The target is gamma-glutamylcyclotransferase from Polycladomyces.

Target sequence: MHRLPFFVYGSLRPGNIHYDRLLKGKTVNETPARVRGFLYTHVSLPWPCLVPGDGEVKGELIHIAPDVYDSVMVALDDWEDYDPRDEAGSLYLRKVVTAITADGREEQAWCYFWNGSERELGERVEDGDWSKRYV

Starting binder sequence: EDRYFSESELEEMFDAVANADDPDRLRKLFRVVLRSRAALAKELDETEDGEESEELEGLLRRYDRMLQLFYKKREEFAENGDDDEIFDFAPA

Every structure and every change in binding described here is a computed prediction, not a measurement.

## Step 1: Ala90

Binder Ala90, in the C-terminal loop, hydrogen-bonds through its backbone to target Ser11. What does Ala90→Leu do to affinity?

Predicted affinity drops sharply, and the binder finds no reliable pose. Leucine may be awkward to fit here, but there are no contacts to confirm that.

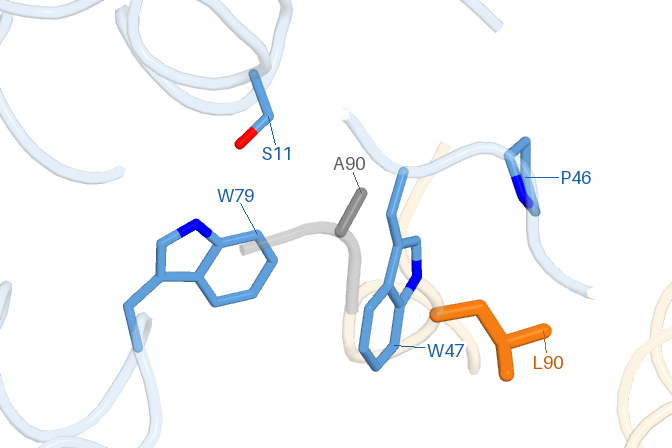
Ala90→Leu overlaid on the earlier pose near target Ser11 and Trp47, with the old side chain gray, the new one orange and target residues blue. Dashes in these pictures mark polar contacts in a single prediction; a bond that most other predictions lack is treated as absent in the text.

## Step 2: Asp88

In the same loop, Asp88 rests against target His18. Does Asp88→Glu strengthen the binder's hold?

No, modelled binding weakens. The longer side chain leans on target Trp79 instead, and binder Glu57 loses its salt bridge to target Arg119. Leaving His18 may be part of the cost.

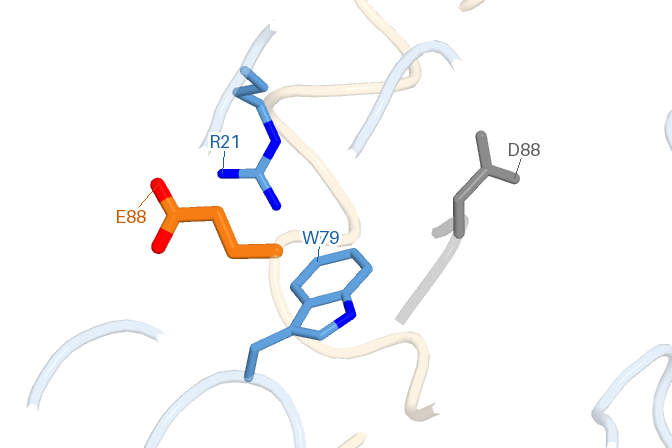
Asp88→Glu near target Arg21 and Trp79, with the old binder overlaid on the new pose.

## Step 3: Ile86

The binder's loop residue Ile86 has no lasting contact with the target. Does Ile86→Asp improve binding, or is it a liability?

Neither: it is predicted to be neutral, so the starting design remains the current lead. The aspartate forms a salt bridge with target Arg21, while binder Glu57 again loses target Arg119. The two changes may cancel.

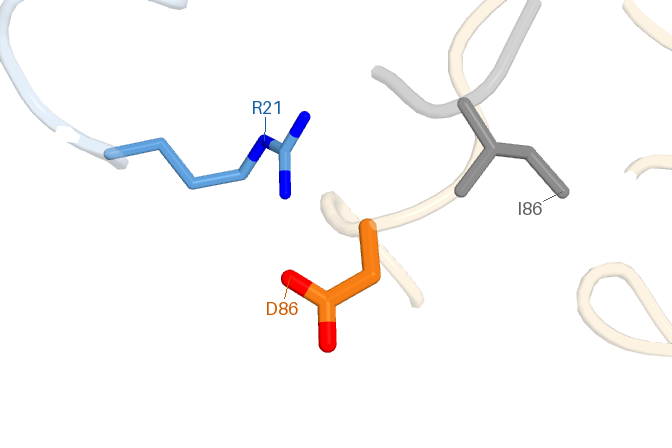
Ile86→Asp beside target Arg21, with the old binder overlaid on the new pose.

## Step 4: Arg27, Ala38, Glu85 and Ala92

On binder helix 2, Arg27 makes no steady contact and Ala38 grazes target Leu91 and Glu120. In the loop, Glu85 forms a salt bridge with target Arg21, and Ala92 sits against target Tyr9 and Tyr92, its backbone bonded to Gly10, Ser11 and Glu80. Is a variant with Arg27→Lys, Ala38→Ser, Glu85→Ala and Ala92→Gly predicted to bind more strongly or more weakly?

More strongly, and it becomes the current lead. Lys27 stays uninvolved, Ser38 also brushes target Gly116, and Ala85 touches target Arg21 without a salt bridge. Gly92 gives up the tyrosines but bonds to target Ser11 and Glu80. Glycine's flexibility might help the tail settle, though no single mutation can be credited.

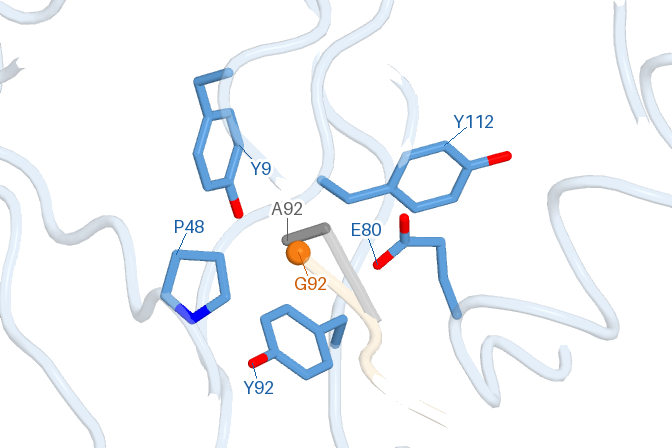
Ala92→Gly among target Tyr9, Glu80 and Tyr92.

## Step 5: Leu67

Leu67, on binder helix 3, lies against target Leu45. Does Leu67→Phe raise, lower or preserve binding?

It lowers predicted binding substantially. Phenylalanine still touches target Leu45, so the contacts don't explain the drop. The ring may be a poor fit for this spot.

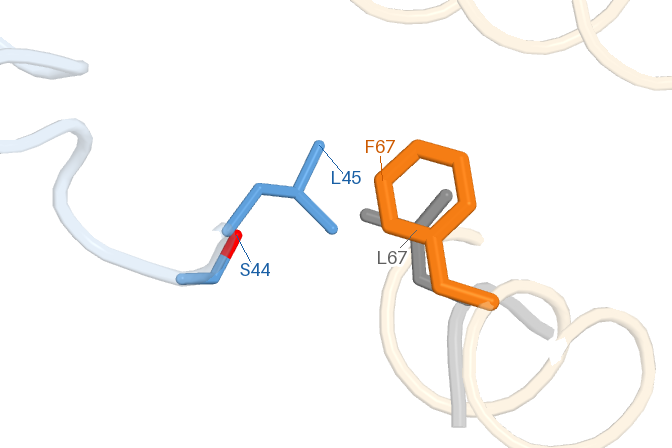
Leu67→Phe beside target Ser44 and Leu45.

## Step 6: Arg35, Ala41, Lys42 and Tyr71

On helix 2, Arg35 forms salt bridges with target Asp81 and Asp86, Ala41 nestles against target Arg119 and Glu120, and Lys42 bonds to the backbone of target Ala88. On helix 3, Tyr71 covers target Leu45 and Pro46. What do Arg35→Tyr, Ala41→Gly, Lys42→Ala and Tyr71→Phe together do to affinity?

Computed affinity plunges, and no dependable pose emerges. Two positive charges disappear and glycine can loosen a helix, but these possible causes can't be separated.

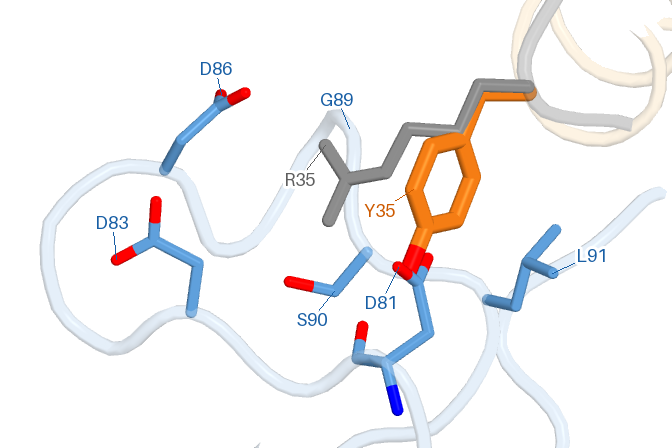
Arg35→Tyr overlaid on the earlier pose near target Asp81, Asp86 and Gly89.

## Step 7: Arg31

Arg31, on helix 2, holds target Asp78 through a salt bridge and a hydrogen bond to its backbone. Does Arg31→Leu tighten the binder's grip?

No, binding is predicted to weaken. Leucine only skims target Asp81, and binder Gly92 slips from target Ser11 to Tyr9. This acidic patch probably needs a positive, hydrogen-bonding partner.

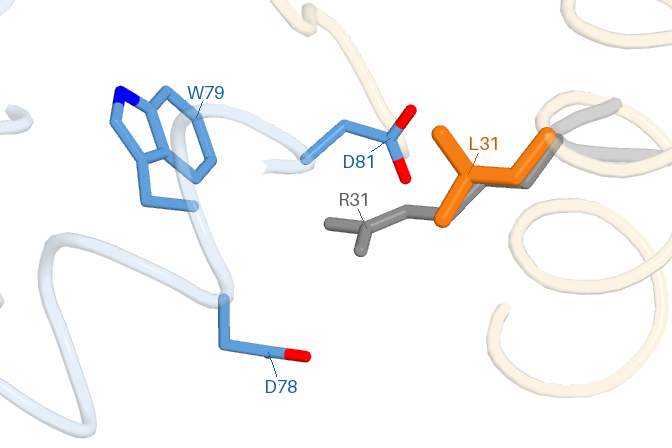
Arg31→Leu near target Asp78, Trp79 and Asp81.

## Step 8: Leu44, Asp64, Leu67 and Pro91

Leu44 on helix 2 leans on target Arg119. On helix 3, Asp64 grazes target Ser44 and Leu67 meets target Leu45, while the tail's Pro91 tucks against target Trp47, Glu80 and Tyr92. Do Leu44→Tyr, Asp64→Pro, Leu67→Val and Pro91→Leu improve binding, or are they a liability?

The set is a severe predicted liability, leaving no trustworthy pose. Proline could disrupt helix 3, and the tail loses a rigid residue, but any of the four might contribute.

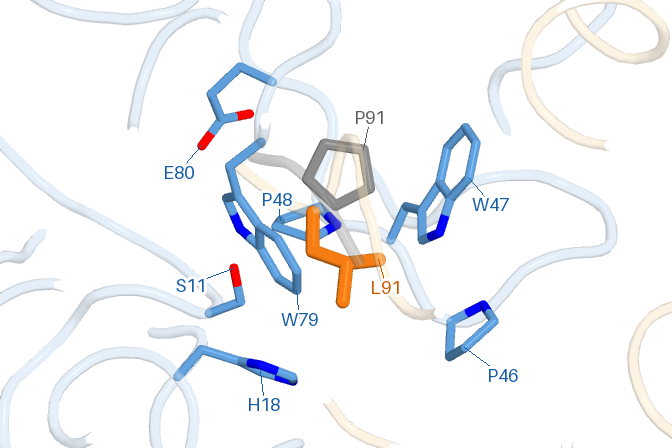
Pro91→Leu near target Trp47, Pro48 and Glu80.

## Step 9: Arg37

Arg37, on helix 2, forms a salt bridge with target Glu120. Is the Arg37→Asp variant predicted to strengthen or weaken binding?

It is predicted to weaken it. The aspartate puts a negative charge near target Glu120, and losing that attraction likely outweighs a new hydrogen bond from binder Tyr71 to target Trp47.

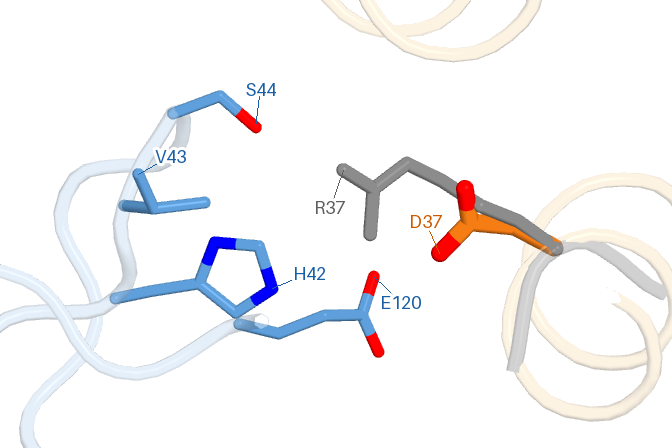
Arg37→Asp near target His42, Ser44 and Glu120.

## Step 10: Asp2, Arg35, Asp88 and Ala90

Near the binder's N-terminus, Asp2 sits close to the like charge of target Asp86. Arg35 pairs with target Asp81 and Asp86, while the backbones of Asp88 and Ala90 bond to target His18 and Ser11, respectively. Do Asp2→Pro, Arg35→Lys, Asp88→Glu and Ala90→Leu raise, lower or preserve binding?

They lower it in the prediction. Pro2 touches target Gly89, Lys35 keeps the bridge to target Asp81 but not Asp86, and Glu88 again shifts to target Trp79. Leu90 keeps its bond to target Ser11 and meets His18, so leucine can fit in this context. The last two mutations each fared poorly alone and may contribute here.

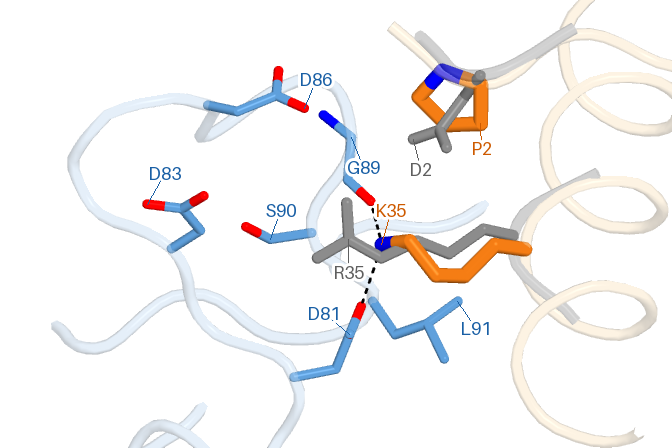
Arg35→Lys and Asp2→Pro near target Asp81, Asp86 and Gly89.

## Step 11: Phe89

In the tail, Phe89 lies against target Trp47 and Trp79, its backbone bonded to Trp47. What does Phe89→Tyr do to affinity?

It raises predicted affinity, giving a new current lead. Tyrosine touches both tryptophans and hydrogen-bonds to the backbone of target Trp79. Binder Arg3 and Arg31 also gain salt bridges with target Asp86 and Asp81, respectively. The hydroxyl probably helps by adding a polar anchor without sacrificing aromatic packing.

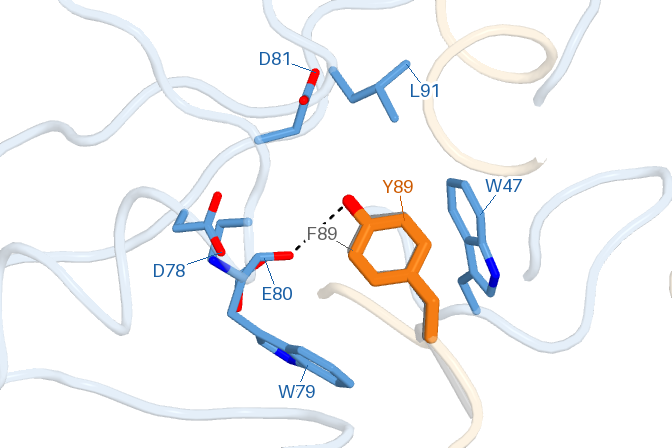
Phe89→Tyr near target Trp47 and Trp79.

## Step 12: Arg37

In the current lead, Arg37 hydrogen-bonds to target Ser44 as well as pairing with Glu120. Does Arg37→Phe strengthen the binder's hold?

No, computed binding gets weaker. The ring rests on target His42 and Glu120 but makes neither polar interaction. Since aspartate also fared worse, the arginine's positive charge probably matters.

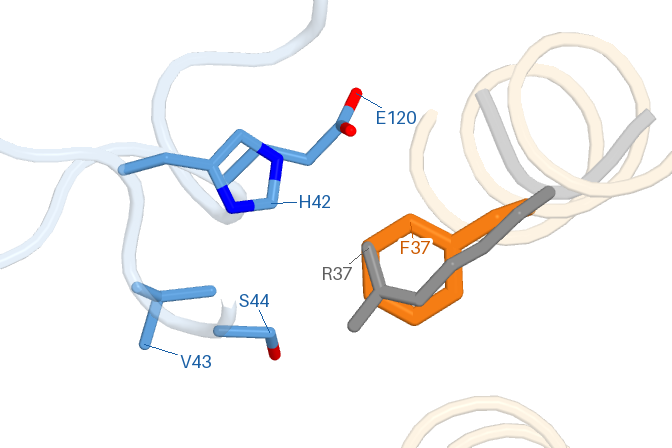
Arg37→Phe near target His42, Ser44 and Glu120.

## Step 13: Phe87

The binder's loop residue Phe87 makes no consistent contact with the target. Is Phe87→Ile an improvement or a liability?

Neither: predicted binding holds steady, and the mutation is not kept. Isoleucine touches target Arg21, while binder Arg3 loses target Asp86. Both contacts may be peripheral.

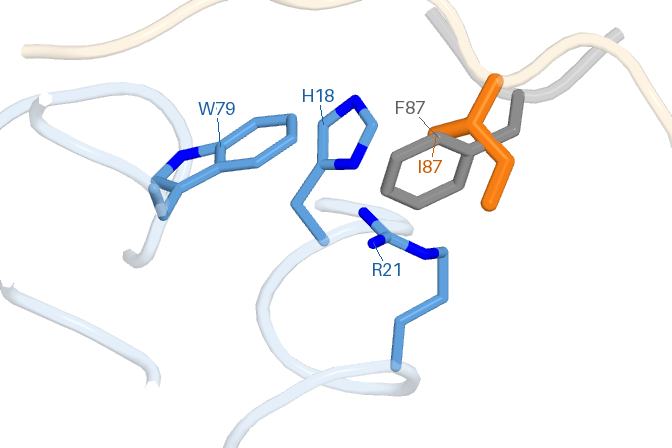
Phe87→Ile near target His18, Arg21 and Trp79.

## Step 14: Ala90

Ala90 still bonds through its backbone to target Ser11. Is the Ala90→Asp variant predicted to strengthen or weaken binding?

It is predicted to strengthen it, and becomes the current lead. The Ser11 bond persists and binder Tyr71 picks up target Pro46, though binder Arg3 loses its salt bridge and binder Asp88 its backbone bond to target His18. These contacts don't explain the gain. A short, polar side chain may suit the tail's shape better than leucine did.

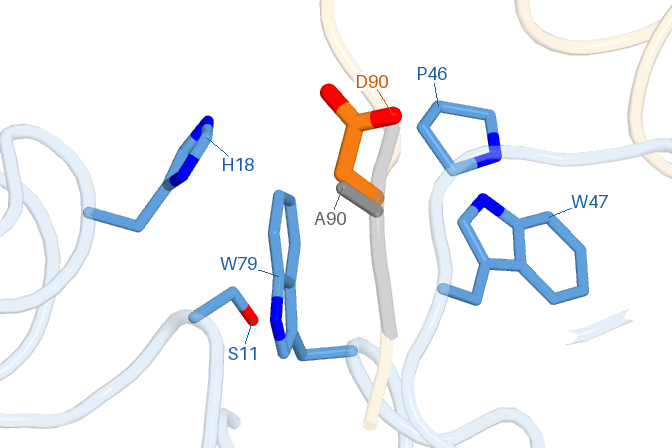
Ala90→Asp near target Ser11, His18 and Trp47.

## Step 15: Leu34

Leu34, on helix 2, presses against target Trp47. Does Leu34→Ala raise, lower or preserve binding?

It preserves modelled binding, and the current lead stands. Alanine only brushes target Trp47 and Leu91, but binder Phe30 now meets target Leu45 and Trp47, possibly making up the difference.

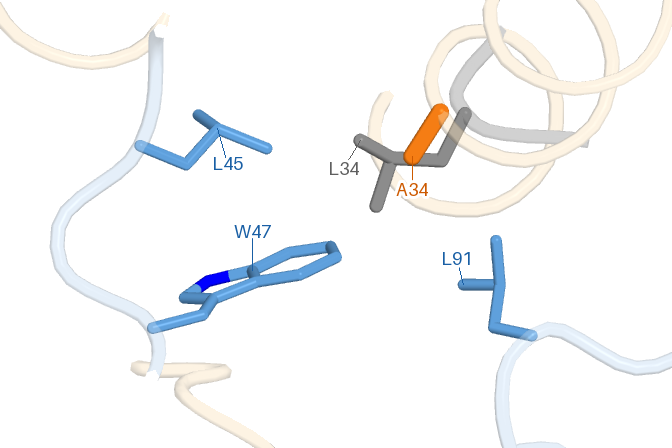
Leu34→Ala near target Leu45, Trp47 and Leu91.

## Step 16: Arg31, Ser38, Asp88 and Asp90

Arg31 bridges target Asp78 and Asp81, and Ser38 skims target Leu91, Gly116 and Glu120. Asp88 engages target His18 and Arg21, and Asp90's backbone bonds to target Ser11. What do Arg31→Gln, Ser38→Ala, Asp88→Tyr and Asp90→Met do to affinity?

Predicted affinity falls steeply. Gln31 has no steady contact, and Ala38 just grazes target Leu91. Tyr88 lies against target Ile17, His18 and Val135, while Met90 adds target Pro46 and Trp47. The extra packing apparently cannot replace the lost salt bridges, though no one mutation can be blamed.

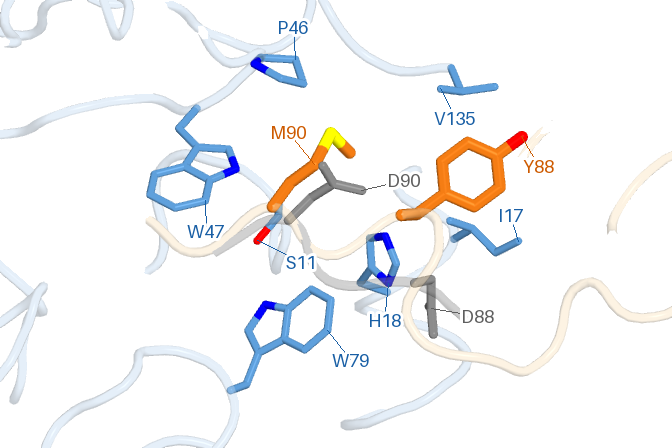
Asp90→Met and Asp88→Tyr near target Ile17, His18, Pro46 and Trp47.

## What the predictions favor

The best design comes from step 14 and is predicted to bind far better than the start, with a confidently modelled interface. It carries Arg27→Lys, Ala38→Ser, Glu85→Ala, Phe89→Tyr, Ala90→Asp and Ala92→Gly.

Final binder sequence: EDRYFSESELEEMFDAVANADDPDRLKKLFRVVLRSRSALAKELDETEDGEESEELEGLLRRYDRMLQLFYKKREEFAENGDDDAIFDYDPG

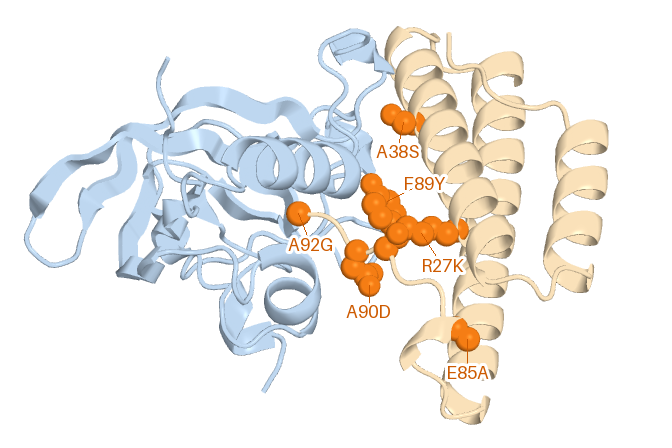
The final complex, with the target pale blue, the binder pale orange and side chains that differ from the start as orange spheres.

On binder helix 2, the predictions favor arginines at 31 and 37, facing target Asp78, Asp81 and Glu120. Arg35 also pairs with the target's acidic residues, though it was never changed alone. On helix 3, they prefer leucine to phenylalanine at 67, against target Leu45.

In the binder's tail, they favor aspartate at 88 near target His18 and Arg21, tyrosine at 89 against the target's two tryptophans, and aspartate at 90. Pro91 and Gly92 complete the contact around target Ser11 and Glu80, but were tested only in groups. Binder positions 34, 86 and 87 each tolerated a substitution.

The predictions argue against trading salt bridges for hydrophobic bulk, placing an acid opposite target Glu120, and putting larger nonpolar side chains at binder positions 67 and 90.